The starting design is a 93-residue minibinder, mostly helical, modelled against a GyrI-like small molecule binding domain-containing protein from Comamonadaceae.

The target: MGRPPAKSVPMACLTIGHYDYLMPAAKAIKVAELMQDAFNCTRSFGDHDYVYEVQPEQPRVSFSLVRPNQVRMPDAEPTRQPAKPRLLK

The starting binder: RRLRLFRRMSRREARRLARAFRKVVARRFPGMTPEEIIEAFRRMDDEELAEFLQEIRERDPRVQIEFDAQARRSLRAAIEAFFARQLRRAERQ

The binder lays a short strand alongside a target strand, with Ile65, Phe67 and the nearby loop residue Ala69 making backbone hydrogen bonds to the target's Leu65, Phe63 and Val61. Its third helix rests against the target helix carrying Ala25, Ala26 and Ile29. Where its fourth helix begins, Ser74, Leu75 and Arg76 hydrogen-bond to target Glu33.

All structures and binding effects here are computed predictions, not measurements. Substitutions always refer to the binder, and each mutant is built from, and compared with, the best design so far.

How is binding affected by Q54A and R62Q, where Gln54 leans on target Pro10 and Arg62 grazes target Arg67? It isn't, really, in the prediction, so the starting design stays. Ala54 still reaches Pro10, while Gln62 has no lasting contact. A small side chain seems sufficient beside that proline.

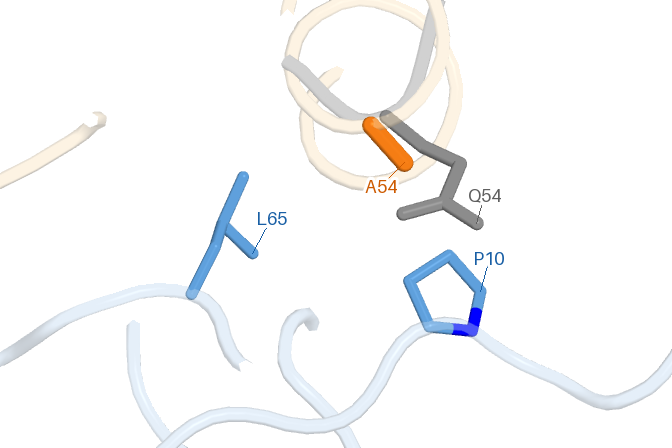
Q54A is shown near target Pro10 and Leu65, with the old side chain gray, the new one orange and target residues blue. Dashes in these pictures mark polar contacts in a single prediction; the text goes by what most predictions agree on, which may be fewer bonds.

In what direction, if any, do R27E and Q70S move binding? Arg27, in the binder's first helix, has no stable target contact, and its loop residue Gln70 brushes target Gln58 and Pro59. Predicted binding moves upward, and both substitutions are kept. The new residues touch the target as little as the old ones, so contacts don't explain the gain.

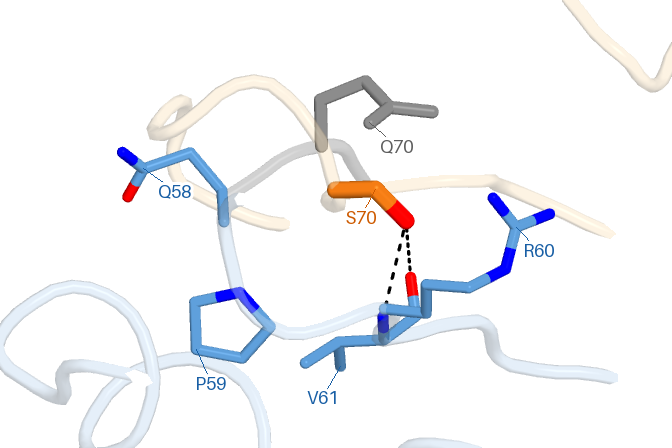
Q70S is shown beside target Gln58, Pro59, Arg60 and Val61.

In the binder's fourth helix, Leu75 nestles against target Ile29, Ala32 and Phe63, while Arg76 skims Ile29. Do L75K and R76K give a stronger binder, a weaker one or no change? A far weaker one is predicted, and the mutant cannot be placed on the target with confidence. Pushing a charged lysine into a hydrophobic patch is the likely cause, though R76K may contribute.

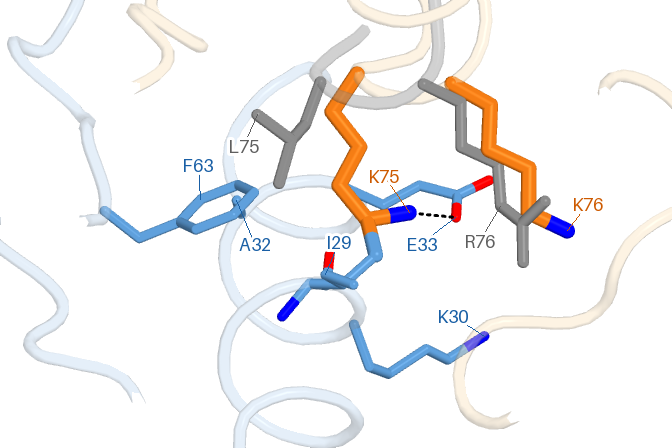
L75K and R76K are shown with target Ile29, Lys30, Ala32, Glu33 and Phe63.

Do F67W and L75V make the binder stick better? They replace that same leucine and the strand phenylalanine whose backbone pairs with target Phe63. No, predicted binding is much worse. Trp67 keeps the pairing and spreads across target Ala32, Gln36, Val61, Ser62 and Phe63, while Val75 falls short of Ile29 and Ala32. The bulky indole may wedge the surfaces apart, since the third helix also loses contacts.

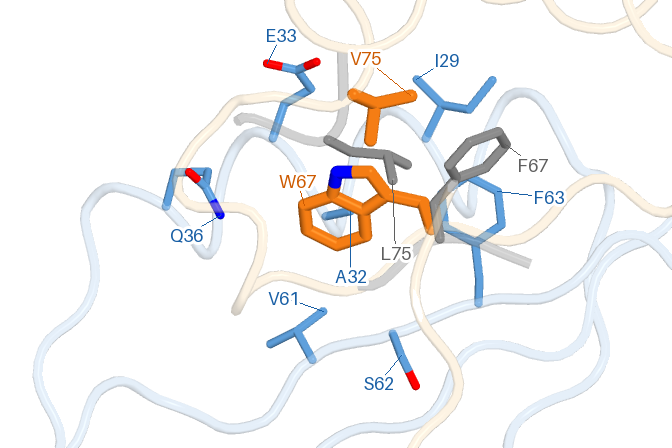
F67W and L75V appear among target Ile29, Ala32, Glu33, Gln36, Val61, Ser62 and Phe63.

What happens with P61N and F67V, at residues whose backbones bond to target Arg67 and Phe63, respectively? Modelled binding suffers. Val67 stays paired and touches Phe63, but Asn61 loses its hydrogen bond, and binder Leu75 slips off target Ile29 and Ala32. Either a looser loop or the loss of the aromatic ring could unsettle the packing.

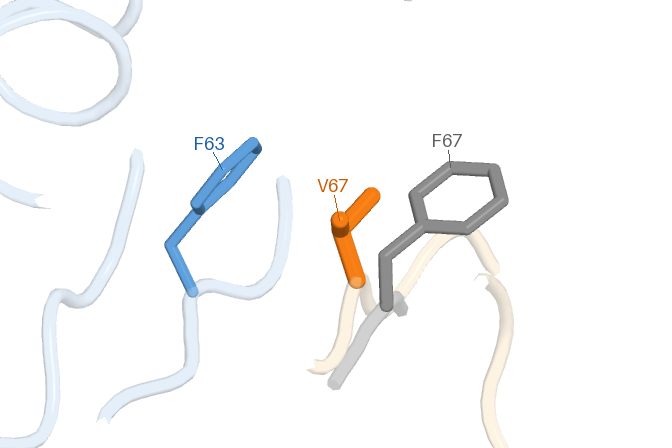
F67V is shown opposite target Phe63.

Binder Arg57, in the third helix, lies against target Leu65 and Arg67 and hydrogen-bonds to both, while binder Ala71 has no regular partner. Which way do R57I and A71G send binding? Upward, by the prediction, and both are carried forward. Ile57 keeps the packing and the backbone bond to Arg67 without putting two positive charges together. Gly71 gains a backbone bond to target Pro59, and binder Ser70 gains one to Val61. Relieved repulsion and a more pliable loop are both plausible reasons.

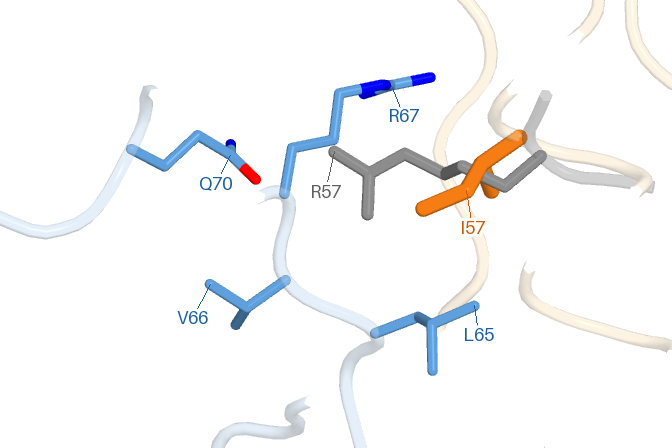
R57I is shown with target Leu65, Val66, Arg67 and Gln70.

Stronger, weaker or unchanged: where do A69L and G71D belong? In the binder's loop, Ala69 touches and pairs with target Val61, and Gly71 bonds to Pro59. The prediction is unchanged, and neither is kept. Leu69 makes the same contacts as alanine, while Asp71 gives up the Pro59 bond, which suggests that bond is dispensable.

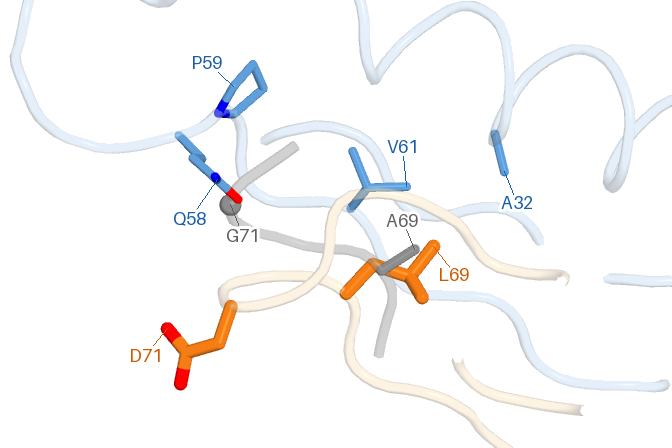
A69L and G71D are shown near target Ala32, Gln58, Pro59 and Val61.

Is the grip any better with Q54R and R73E, which replace the glutamine on target Pro10 and a loop arginine just reaching target Gln36? No, computed binding stays roughly where it was. Arg54 holds Pro10 and adds a hydrogen bond to the backbone of target Ser8. That bond may be worth little, or be offset by contacts lost at binder positions 70 to 72.

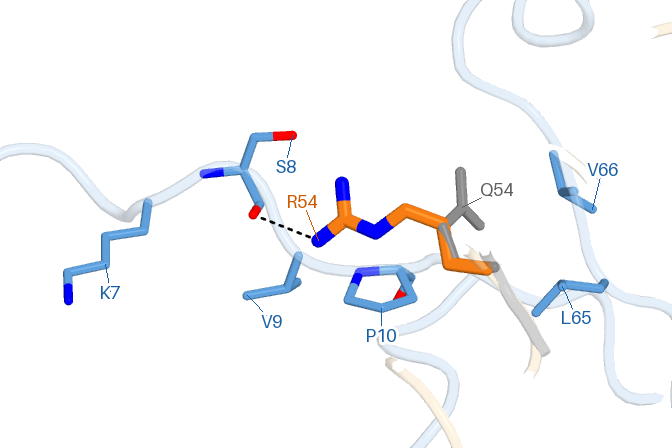
Q54R appears with target Lys7, Ser8, Val9, Pro10, Leu65 and Val66.

Binder Arg72 bonds to the backbones of target Gln36 and Ala38 and lies along Asp37, Phe39 and Gln58. How does binding respond to R72L, together with Q54D beside target Pro10? Hardly at all, in the model. Asp54 still meets Pro10, and Leu72 retains only a glancing contact with Gln36. Arginine's exposed hydrogen bonds may offer little advantage over bonds to water.

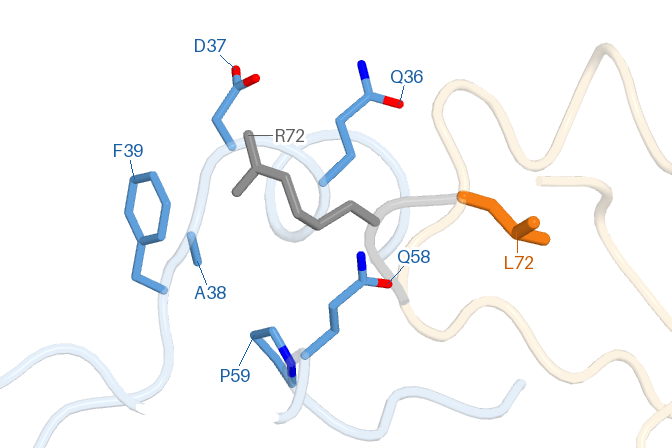
R72L is shown with target Gln36, Asp37, Ala38, Phe39, Gln58 and Pro59.

Where does binding go with E66I and L75Y? Binder Glu66 lightly contacts the target strand from Ser62 to Ser64, and Leu75 occupies the hydrophobic patch. It is predicted to go downward. Ile66 settles on Ser64, and Tyr75 bonds to the backbone of target Ile29, but binder Leu53 loses target Phe63. Tyrosine may be too large or polar here, although its effect isn't isolated.

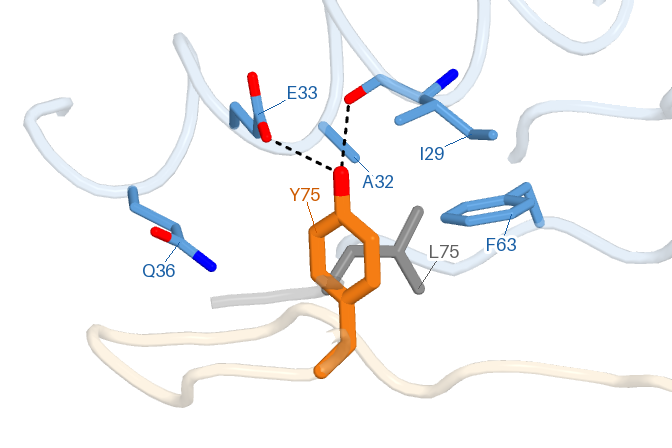
L75Y is shown among target Ile29, Ala32, Glu33, Gln36 and Phe63.

Should A69I and R72M, replacing the alanine on target Val61 and the arginine bonded to target Gln36 and Ala38, count as a gain, a loss or no change? No change is predicted. Ile69 additionally reaches target Ala32, while Met72 drops the hydrogen bonds. Again the arginine looks replaceable in this setting.

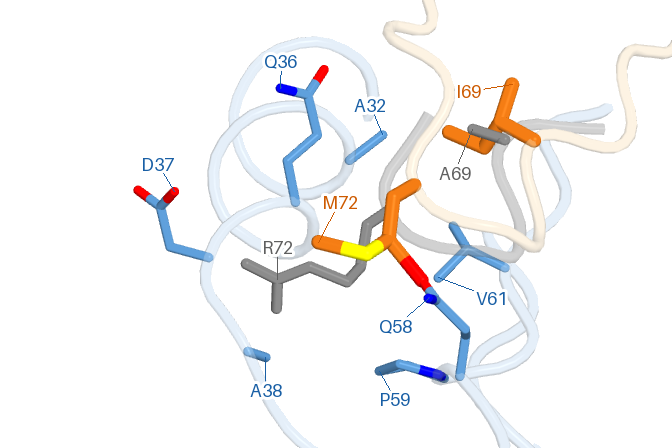
R72M and A69I appear with target Ala32, Gln36, Asp37, Ala38, Gln58, Pro59 and Val61.

Binder Leu49 rests on target Ile29 from the third helix, and binder Ile65 pairs with and touches target Leu65. Do L49H and I65F tighten the hold? No, they make predicted binding worse. Phe65 preserves the strand contacts, but His49 loses its footing, and binder Ala50 leaves target Ala26. A polar histidine probably suits this greasy spot poorly, though the larger Phe65 could share the blame.

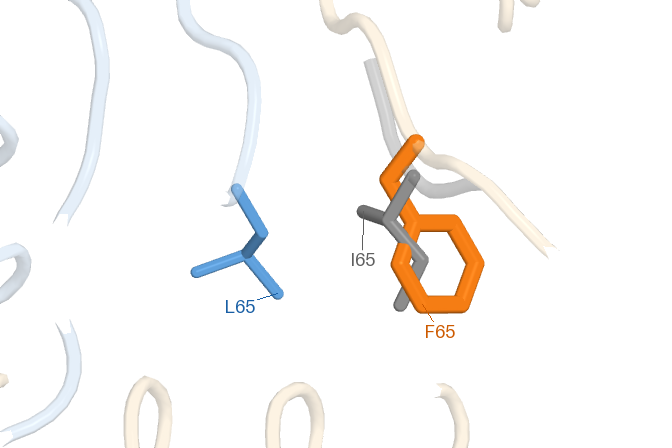
I65F is shown beside target Leu65.

What do I57W and V63E do to binding? Both original residues bond through their backbones to target Arg67, and Ile57 also sits against target Leu65. The computed effect is strongly negative. Trp57 covers target Leu65, Val66 and Arg67, but binder positions 57, 60 and 63 all lose their backbone bonds to that arginine. Glu63 forms no salt bridge to it, so the loop's shape may matter more than an opposite charge.

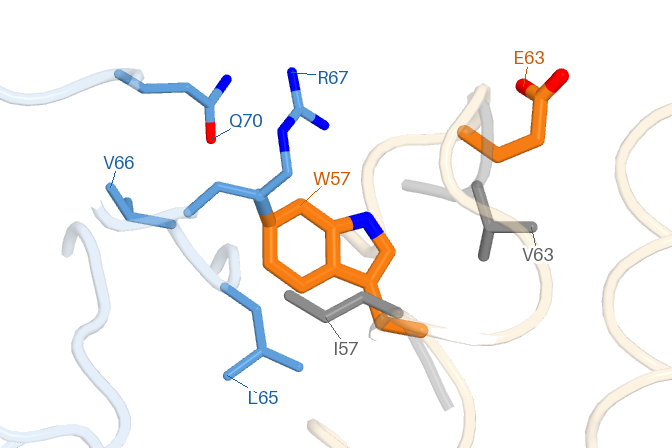
I57W and V63E are shown with target Leu65, Val66, Arg67 and Gln70.

Do T33S and P61E move binding up or down? Binder Thr33 makes no consistent contact, and the backbone of Pro61 bonds to target Arg67. Predicted binding stays put. Ser33 remains uninvolved and Glu61 keeps the bond, so proline seems unnecessary for it. Elsewhere, the hydrogen bonds to target Glu33 drop out without an evident cost.

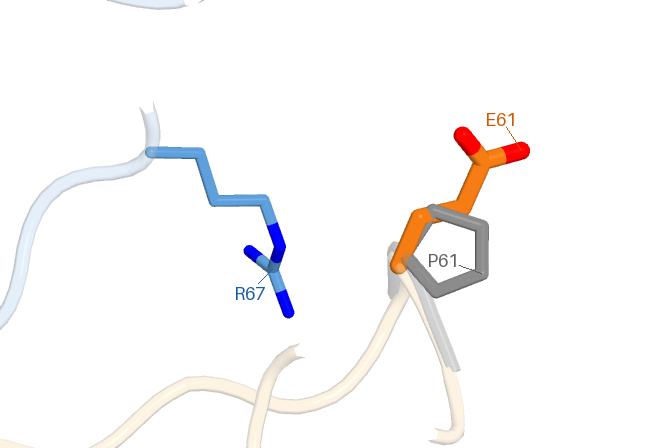
P61E is shown next to target Arg67.

Which bin suits A69L with L75A: stronger, weaker or no change? Binder Ala69 sits on target Val61, and Leu75 on target Ile29, Ala32 and Phe63. The prediction is stronger, and this becomes the best design so far. Leu69 now reaches Phe63 as well as Val61, while Ala75 keeps just its backbone bond to target Glu33. Since A69L brought no gain alongside G71D, the two positions may share space, with the leucine using room that the alanine frees.

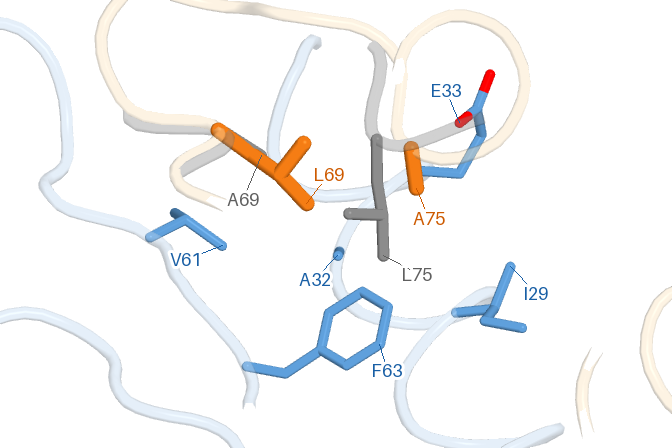
L75A and A69L are shown with target Ile29, Ala32, Glu33, Val61 and Phe63.

Does the binder hold on better with R1F and S74Y, where Arg1 touches target His18 and Ser74 hydrogen-bonds to target Glu33? No, binding is expected to worsen. Phe1 only grazes His18, and Tyr74 trades the bond for contact with target Gln36. A small polar residue may fit the entrance to the fourth helix better, but either substitution could be responsible.

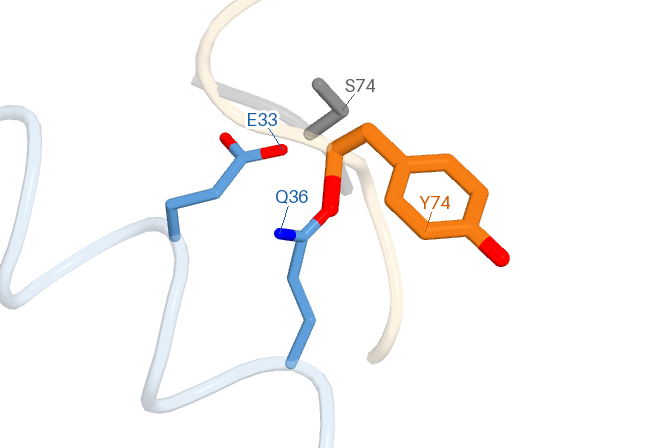
S74Y is shown near target Glu33 and Gln36.

How do R2P and P34R affect binding, given that Arg2 brushes target His18 and Pro34, in the second helix, has no lasting contact? Very little, as modelled, and neither is adopted. Both positions stay peripheral. Binder Arg1 and Arg4 gain hydrogen bonds to target His18 and Thr15, apparently of little value.

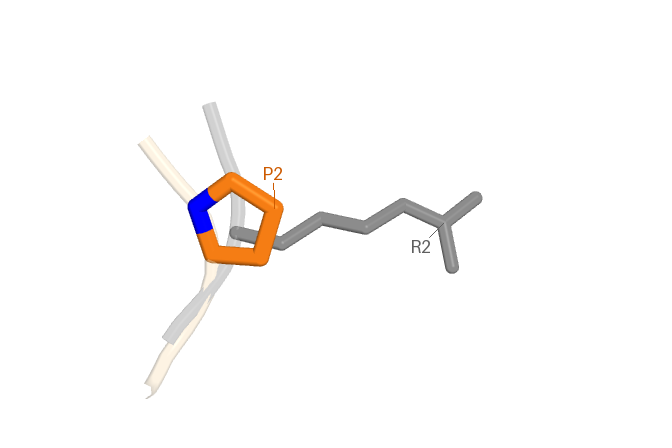
R2P is shown with no target residue close enough to draw.

In which direction do R72L and S74T take binding? Binder Arg72 bonds to the backbones of target Gln36 and Ala38, and Ser74 to Glu33. Predicted binding falls steeply. Both replacements lose those bonds and merely skim the target. R72L was tolerated in an earlier design, so suspicion falls on threonine's branched side chain, or on losing both anchors at once, though the neighboring residues have also changed since then.

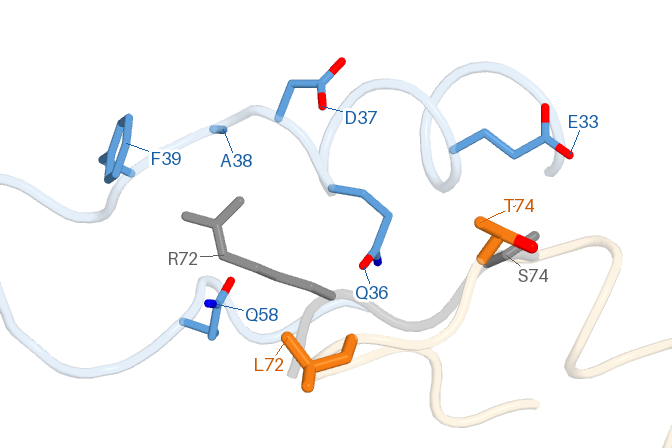
R72L and S74T appear with target Glu33, Gln36, Asp37, Ala38, Phe39 and Gln58.

The best design overall carries R27E, R57I, A69L, Q70S, A71G and L75A. It has a confidently modelled interface and is predicted to bind far better than the start.

Its sequence: RRLRLFRRMSRREARRLARAFRKVVAERFPGMTPEEIIEAFRRMDDEELAEFLQEIIERDPRVQIEFDLSGRRSARAAIEAFFARQLRRAERQ

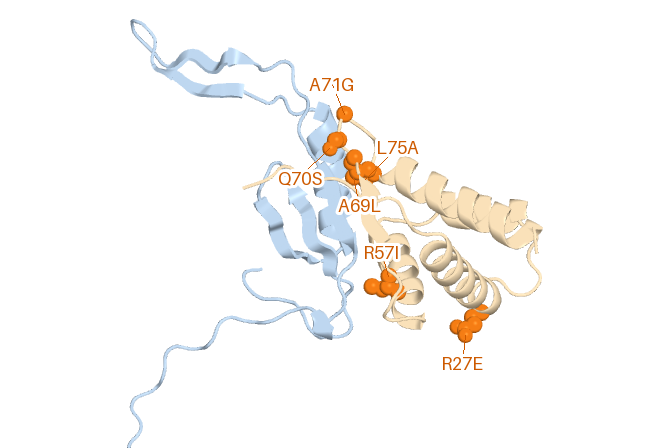
The final complex shows the target in pale blue and the binder in pale orange, with side chains that differ from the start as orange spheres.

The predictions favor a binder that pairs its backbone with target Val61, Phe63 and Leu65 through positions 65, 67, 69 and 70, and surrounds that pairing with well-fitted hydrophobic side chains. That means isoleucine at 65, phenylalanine at 67, and leucine at 69 coupled with alanine at 75. Near target Arg67, they favor an uncharged isoleucine at binder position 57 and a loop that offers backbone hydrogen bonds from positions 60, 61 and 63. Near target Glu33, they favor a small serine at binder position 74, with Arg72 best retained beside it. Binder position 54 accepts small, acidic or basic side chains.

Because the substitutions come in pairs, individual warnings are inferences. Still, the predictions argue against tryptophan at 57 or 67, valine at 67, histidine at 49, glutamate at 63, larger residues at 74, and lysine, valine or tyrosine at 75. On this target, a side chain that adds contacts seems to offer little if it disturbs its neighbors' fit.